Side-chain edits in an antibody Fv directed at a pathogenicity island protein

The antibody covers a patch of helices and loops on its target, a pathogenicity island protein. Much of this surface is polar, with asparagine, glutamine, arginine and lysine side chains lying near a hydrophobic cluster of tyrosine, proline and methionine. All structures, and the direction of every change in binding, are computational predictions that have not been checked by experiment.

Target sequence: MTITIEKELTNDHIRVLNVLRNTKHEIITKQNIFNQLNVEFNRNNDRWLRNTINSLVVDYGYPIGYSYKKDARGYFMVKSEEQKELALRSIKRHIEGSLKRYEALKKTEI

Starting design: VH: QVQLQESGPGLVKPSQTLSLTCSFSGFSFTNLEIGVGWIRQPSGKGLEWLAYIYADDVKNYNPSLKSRLTISKDTSKNQVSLKITSVTAADTAVYFCARNYKAAAKYWGQGTLVTVSS VL: DIQMTQSTSSLSASVGDRVTITCRASQRNNYDIAWYQQKPGKAVKLLIYYADDLESGVPSRFSGSGSGTDYTLTISSLQQEDFATYFCQQNYYAIYTFGQGTKLEIK

The predicted pose of the binder on its target:
């Protein structure tokens, strides 16, 4: 897999990458990421983590997925076609949910 | 078979730059979870981690030494290099190349002795 | 300050003995502990990772345990080839620190 780095990674990106690449877990929970970063699990830090990982994927091309499975929630590095499909399925469900909300609001009469 | 081989100068004078090269084989430097780097051991003393570099060029340094360390890679040659500037007698050690995976160094080279002496 | 403390510098034992070696992390660690064996003239060998996972090819007489700040390597029945120096290592925020080492000698 080729990663194109056109911008320098920030310290926040590197801290999160180090957790993801070093974890023994195939899928690491948000709570465990916060423990590894020595950062409190709260709403502001949750948003910061999500934004940081989104930037790693969108701006830097890192293959990071998320699993919504009940017994395996969390982030993972994509290393196989199977894992890629899992990551894509999670994103597709969010897109479909957003589309449903858009269509429902579009039908609303004032 | 994963193999790591250190190459270094043997003897370096104080205030000079120490340069080390690790040549490795038996794996591709493409897995983002694999780091290659350096650990040293002064005579009769313990191990001290220096740096790791990853396939995406992310580098982790020992913070107590970071200002003097530069790690780099040449993926076409399967090599990782370390430079240590402004060496003193305290930098005399056996230097090991190691491969880190999931926070543990499974593979180590045999080590190369570097002596800093006038 | 991020440190691993391995207070026993040397330990004498006989073949067949049960041996334990302990390390203390300066802060609570989340099981990111490894144990290594070093013999003169040989490459350093990984024994245990993630505090208690046995590395492939390592004899089952080696085991790891611990949590929080205290971690232990155990050799259940010491063999002639086990006389060596043993180091613990922690990973904390991608900073790797080693204990001082414990030399295991023949009694």
């Amino acid at each position: 897999m080729t990663i194109t780095i056109e911008k320098e990674l920030t310290n926040d990106h590197i801290r999160v990458l180090n957790v993801l690449r070093n974890t023994k877990h195939e899928i690491i929970t948000k709570q465990n990421i916060f423990n590894q970063l020595n950062v409190e699990f709260n709403r502001n830090n949750d948003r910061w983590l999500r934004n940081t990982i989104n930037s790693l994927v969108v701006d830097y091309g890192y293959p990071i997925g998320y699993s919504y499975k009940k017994d395996a929630r969390g982030y993972f590095m994509v290393k196989s076609e199977e894992q890629k499909e899992l990551a894509l399925r999670s994103i597709k469900r969010h897109i479909e949910g957003s589309l449903k909300r858009y269509e429902a609001l579009k039908k609303t009469e004032i | 078979q994963v193999q790591l081989q250190e190459s270094g100068p043997g003897l370096v004078k104080p205030s000079q730059t120490l340069s080390l090269t690790c040549s490795f084989s038996g794996f591709s430097f493409t897995n983002l979870e694999i780091g290659v780097g350096w650990i040293r051991q002064p005579s009769g003393k313990g191990l001290e981690w220096l740096a790791y570099i990853y396939a995406d060029d992310v580098k982790n340094y020992n913070p107590s030494l970071k200002s003097r360390l530069t790690i780099s890679k040449d993926t076409s040659k399967n090599q990782v290099s370390l430079k240590i500037t402004s060496v003193t007698a305290a930098d005399t050690a056996v230097y090991f190349c190691a491969r880190n995976y999931k926070a543990a160094a499974k593979y180590w080279g045999q080590g190369t002795l570097v002596t800093v002496s006038s | 300050d991020i440190q691993m403390t391995q207070s026993t510098s040397s330990l004498s034992a006989s073949v067949g003995d049960r041996v334990t070696i302990t390390c203390r992390a300066s802060q609570r660690n989340n099981y990111d502990i490894a144990w290594y064996q070093q013999k003169p003239g040989k490459a350093v060998k990984l024994l245990i990772y993630y505090a208690d996972d046995l590395e492939s090819g390592v004899p089952s007489r080696f085991s790891g345990s611990g949590s929080g700040t205290d971690y232990t390597l155990t050799i259940s029945s010491l063999q002639q080839e086990d006389f060596a120096t043993y180091f613990c290592q922690q990973n904390y925020y991608a900073i790797y620190t080693f204990g001082q080492g414990t030399k295991l000698e023949i009694k």

HC and LC mark residues of the antibody's heavy and light chains. Numbering runs sequentially along each chain shown and follows no antibody convention.

The first candidate changes HC alanine 103 to threonine, in CDR-H3, and is predicted to weaken binding. The alanine rests against target Asn22, whereas the threonine variant cannot be placed reliably on the target. A branched side chain may need more room than this spot offers. The starting design is retained.

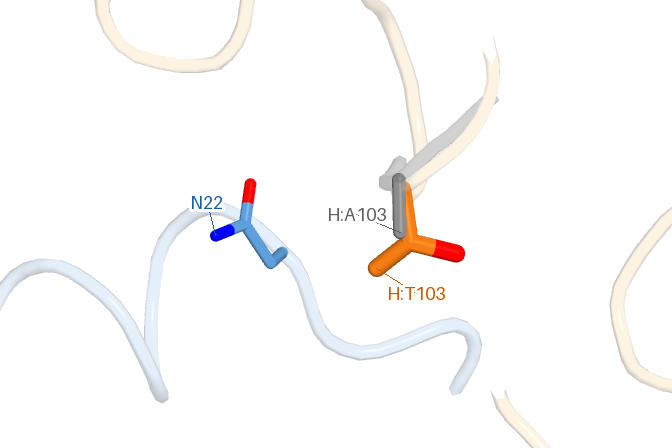
HC alanine 103 to threonine beside target Asn22, with the old side chain in gray, the new one in orange and the target in blue. Dashes in these pictures mark polar contacts in a single prediction; the description keeps to bonds found in a majority of the models.

Changing HC tyrosine 54 to aspartate, in CDR-H2, gives a poorer predicted binder. The tyrosine lies against target Arg21, and the variant's binding geometry is uncertain. Although aspartate could in principle pair with arginine, a broad ring probably serves this position better than a short acid. The tyrosine stays.

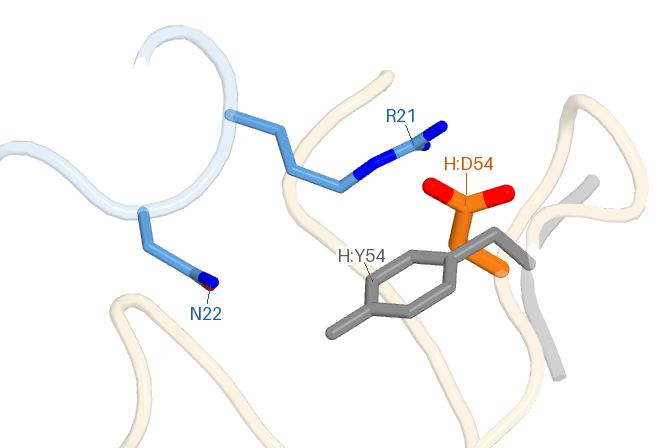
HC tyrosine 54 to aspartate, overlaid on the earlier design's pose, with target Arg21 and Asn22.

With HC leucine 32 to glutamate, in CDR-H1, computed binding goes down sharply. The leucine side chain nestles against target Tyr62, Pro63 and Met77, while its backbone hydrogen-bonds to target Arg21. No dependable arrangement emerges for the variant, but burying a charge against this hydrophobic cluster is likely to be costly. The edit is dropped.

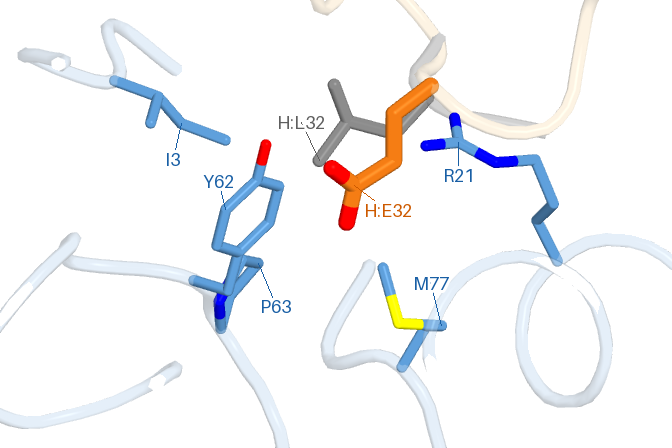
HC leucine 32 to glutamate, superimposed on the earlier design's pose, with target Ile3, Arg21, Tyr62, Pro63 and Met77.

The next candidate takes LC alanine 94 to leucine, in CDR-L3, and the modelled interface deteriorates. Alanine sits against Asn18 on a target helix; the leucine's contacts cannot be assigned with confidence. A bulky hydrophobic group plausibly fits poorly so close to a polar helix face, and alanine is kept.

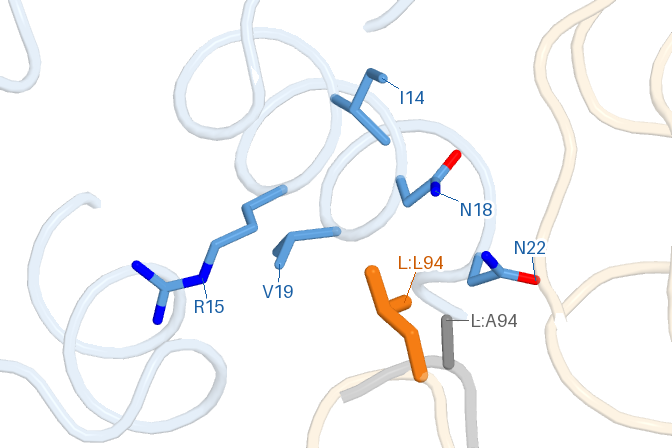
LC alanine 94 to leucine, with target Ile14, Arg15, Asn18, Val19 and Asn22.

Editing HC leucine 32 to glycine is predicted to diminish binding greatly. Glycine has no side chain to meet target Tyr62, Pro63 and Met77, and the variant's placement is unresolved. Since glutamate also fares badly, the loss of hydrophobic packing is the likeliest common cause, perhaps compounded here by a more flexible loop. Leucine remains.

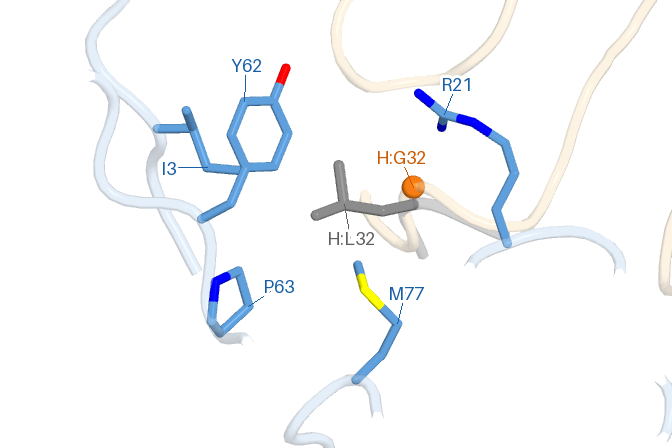
HC leucine 32 to glycine, laid over the earlier design's pose, with target Ile3, Arg21, Tyr62, Pro63 and Met77.

Changing LC asparagine 91 to glutamate, in CDR-L3, is predicted to strengthen binding. The asparagine only grazes target Asn22, whereas glutamate forms a hydrogen bond with target Asn18. A carboxylate is a good acceptor for amide groups, which may outweigh the accompanying loss of packing between LC Tyr93 and target Asn38. This candidate becomes the best design so far.

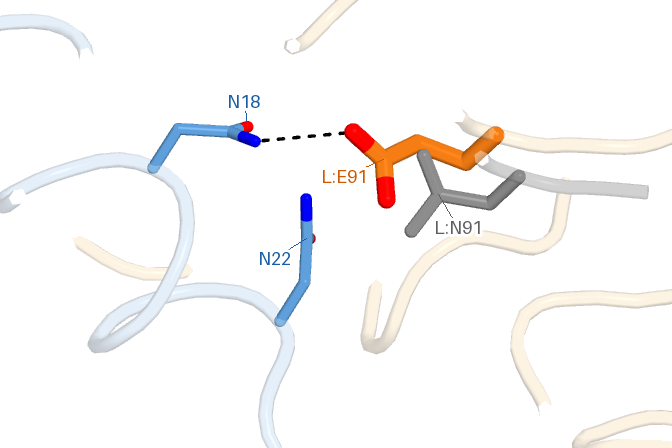
LC asparagine 91 to glutamate, with target Asn18 and Asn22.

On that background, LC tyrosine 92 to glutamine yields a better predicted binder. This CDR-L3 tyrosine hydrogen-bonds to target Asn38, while glutamine makes no lasting contact with the target. The neighbouring LC Tyr93 also loses its hydrogen bond to the backbone of target Leu37. These contacts do not explain the gain. The edit is carried forward with LC Glu91.

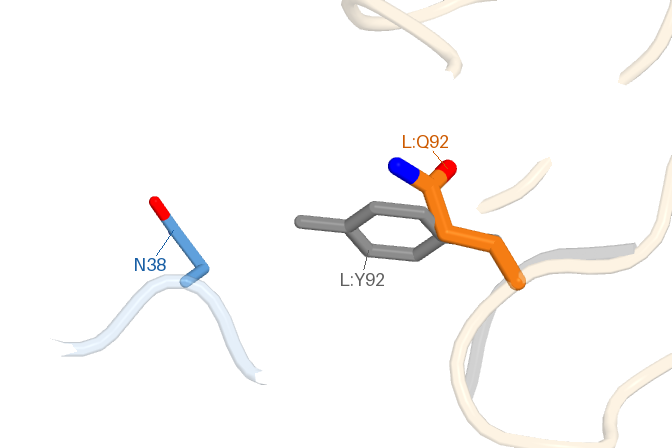
LC tyrosine 92 to glutamine, with target Asn38.

When the next candidate adds LC aspartate 32 to asparagine, in CDR-L1, computed binding goes up. Aspartate makes only marginal contact with target Gln36, but asparagine hydrogen-bonds to it. The two side chains are similar in size, so the benefit may come from shedding the charge or from the amide's ability to donate as well as accept. LC Asn32 joins Glu91 and Gln92 in the best design so far.

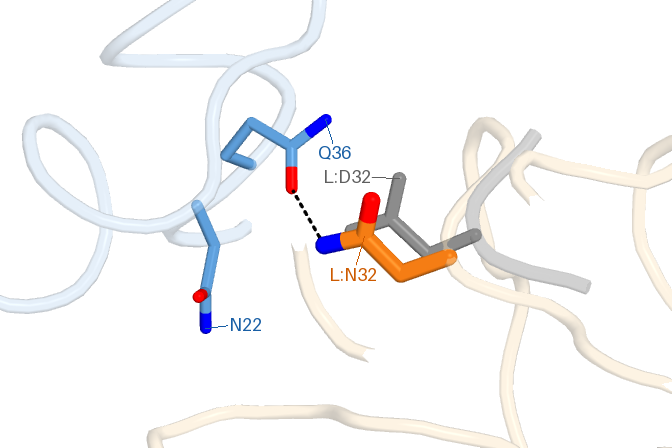
LC aspartate 32 to asparagine, with target Asn22 and Gln36.

Changing LC tyrosine 50 to serine, in CDR-L2, leaves predicted binding about the same. The tyrosine hydrogen-bonds to the backbone of target Asn22, Thr23 and Lys24 and leans on Lys24. Serine keeps only the Lys24 packing, and the bond from LC Asn32 to target Gln36 also disappears. These hydrogen bonds apparently contribute little on balance. The edit is not adopted.

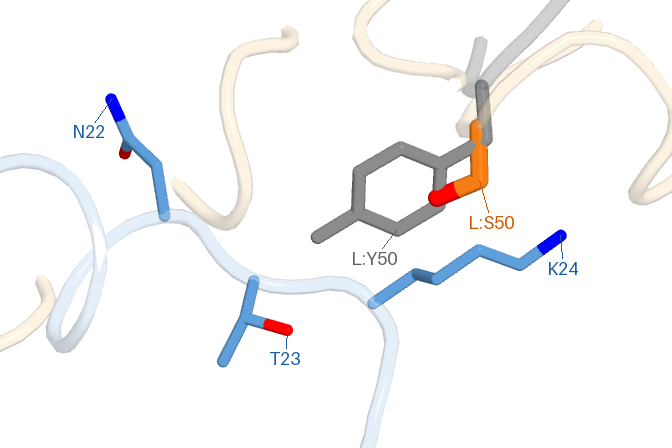
LC tyrosine 50 to serine, with target Asn22, Thr23 and Lys24.

The edit of HC aspartate 56 to glutamate, in CDR-H2, makes no clear difference to computed binding. Both acids form a salt bridge with target Arg21 and both touch and hydrogen-bond to target Tyr62, which may be what matters here. Glutamate also reaches target Ile3 and Ile5. Elsewhere, HC Val58 meets target Leu9, and LC Asn30 and Tyr31 bond to target Gln36 and Thr23, respectively, while LC Asn32 loses its bond. The extra contacts bring no net advantage, and aspartate stays.

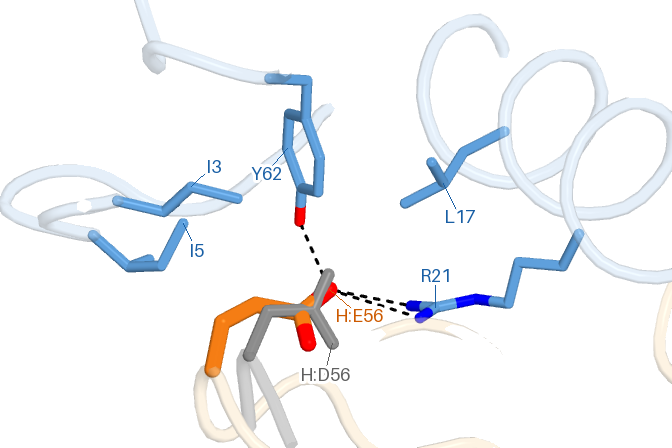
HC aspartate 56 to glutamate, with target Ile3, Ile5, Leu17, Arg21 and Tyr62.

A candidate with LC tyrosine 96 to threonine, in CDR-L3, is a comparable predicted binder. Tyrosine hydrogen-bonds to target Asn22, whereas threonine has no persistent target partner. LC Glu91 picks up a bond to Asn22, possibly compensating, and LC Tyr93 settles against target Arg15. Meanwhile, LC Asn32 loses its bond to target Gln36, and HC Lys102 lies near the similarly charged target Lys79. The tyrosine is retained.

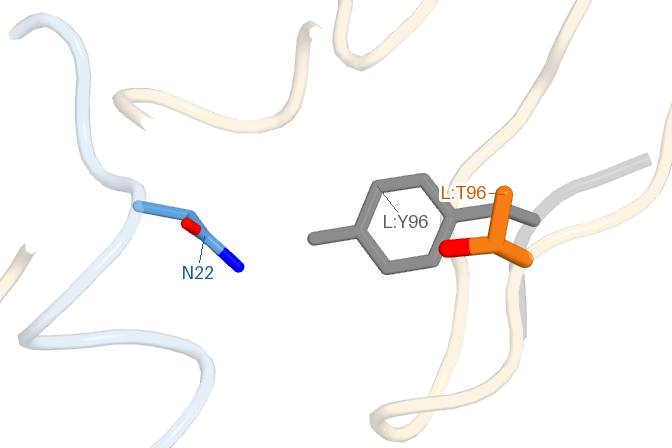
LC tyrosine 96 to threonine, with target Asn22.

With HC alanine 103 to glutamine, the modelled interface deteriorates severely. In the best design so far, alanine both touches target Asn22 and bonds to it through its backbone. Glutamine keeps the packing but loses that bond, and LC Tyr50 loses its bonds to the target backbone, although HC Leu32 gains contact with target Tyr62. Taken with the threonine result, this suggests that larger side chains crowd the site and disturb the surrounding fit. Alanine is kept.

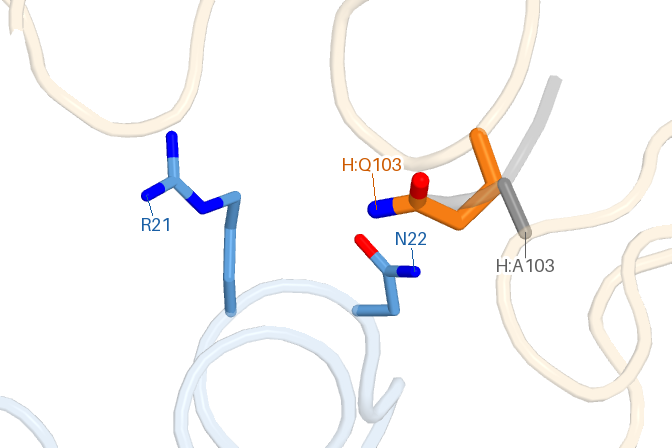
HC alanine 103 to glutamine, with target Arg21 and Asn22.

Shortening LC glutamate 91 to aspartate leaves computed binding essentially level. The acid's hydrogen bond moves from target Asn18 to Asn22, against which it also rests. HC Asn60 and the LC Tyr93 backbone now bond to Asn18, and Tyr93 meets target Arg15. In exchange, HC Ala103, LC Asn32 and LC Tyr93 lose their bonds to target Asn22, Gln36 and Asn38, respectively. Either acid seems to suit these helix asparagines, and glutamate remains in place.

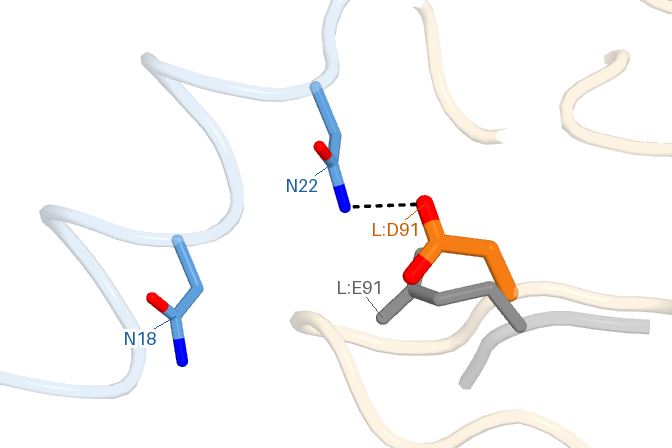
LC glutamate 91 to aspartate, with target Asn18 and Asn22.

Changing LC tyrosine 50 to phenylalanine is predicted neither to strengthen nor to weaken binding appreciably. Without the hydroxyl, the bonds to the target backbone vanish, but the ring still lies against target Lys24. LC Arg28 gains a hydrogen bond to target Asn38, and HC Lys102 contacts target Asn22 while approaching the positive charge of target Lys79. As with serine, the tyrosine's hydrogen bonds appear dispensable. The edit is not carried forward.

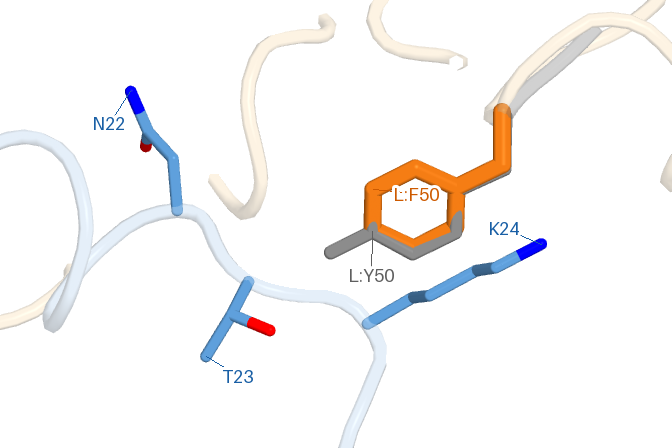
LC tyrosine 50 to phenylalanine, with target Asn22, Thr23 and Lys24.

Editing HC lysine 102 to tyrosine, in CDR-H3, is predicted to diminish binding. Lysine merely brushes target Asn22 and Thr23, whereas tyrosine presses against both and against Lys24. LC Asp53 gains a salt bridge to target Lys24, and the LC Asn30 backbone bonds to target Gln36. However, HC Ala103 and LC Tyr50 lose their hydrogen bonds to Asn22, and LC Tyr31 parts from Lys24. The ring may win its contacts by displacing better-placed neighbours, and lysine stays.

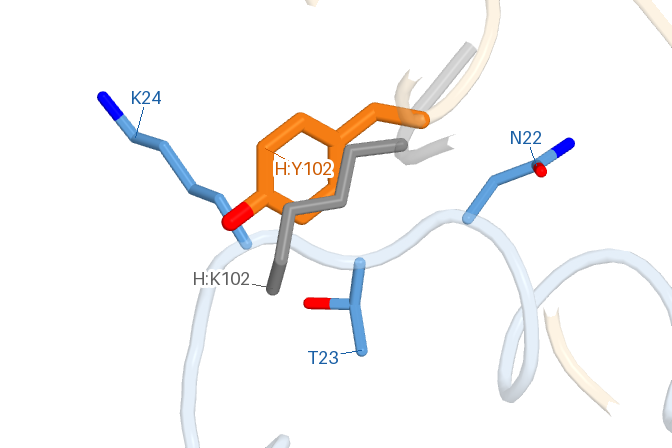
HC lysine 102 to tyrosine, with target Asn22, Thr23 and Lys24.

The best design overall combines LC aspartate 32 to asparagine, LC asparagine 91 to glutamate and LC tyrosine 92 to glutamine with an unchanged heavy chain. It is a far better predicted binder than the starting design.

Final design: VH: QVQLQESGPGLVKPSQTLSLTCSFSGFSFTNLEIGVGWIRQPSGKGLEWLAYIYADDVKNYNPSLKSRLTISKDTSKNQVSLKITSVTAADTAVYFCARNYKAAAKYWGQGTLVTVSS VL: DIQMTQSTSSLSASVGDRVTITCRASQRNNYNIAWYQQKPGKAVKLLIYYADDLESGVPSRFSGSGSGTDYTLTISSLQQEDFATYFCQQEQYAIYTFGQGTKLEIK

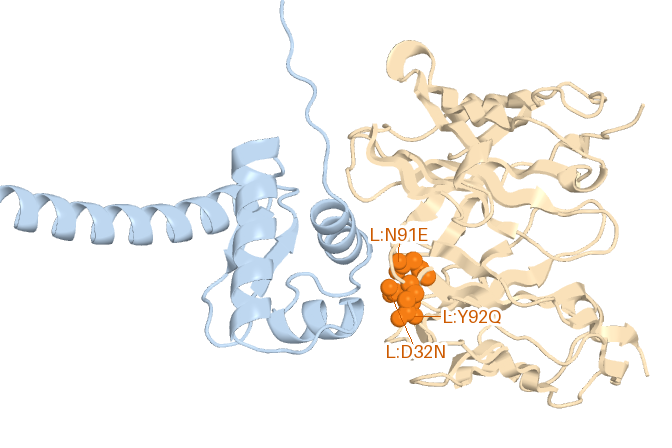
The whole final complex, with the target in pale blue, the antibody in pale orange and side chains that differ from the start as orange spheres.

Against this target, the predictions favor a heavy chain with a hydrophobic side chain at HC 32, where leucine covers target Pro63 and Met77, and a very small one at HC 103, where alanine fits against target Asn22. They also favor tyrosine over aspartate at HC 54 beside target Arg21, while either acid at HC 56 supplies the salt bridge to that arginine.

On the light chain, the predictions favor an acid at LC 91 facing target Asn18 and Asn22, a neutral amide at LC 32 near target Gln36, and a small residue at LC 94. Glutamine is preferred to tyrosine at LC 92 for reasons that remain unclear. LC 50 and LC 96 tolerate the replacements tried, despite losing hydrogen bonds. The changes to avoid, as modelled, are making HC Leu32 acidic or removing its side chain, trading the HC Tyr54 ring for a short acid, and adding bulk at HC 102, HC 103 or LC 94, even where the larger residue touches more of the target.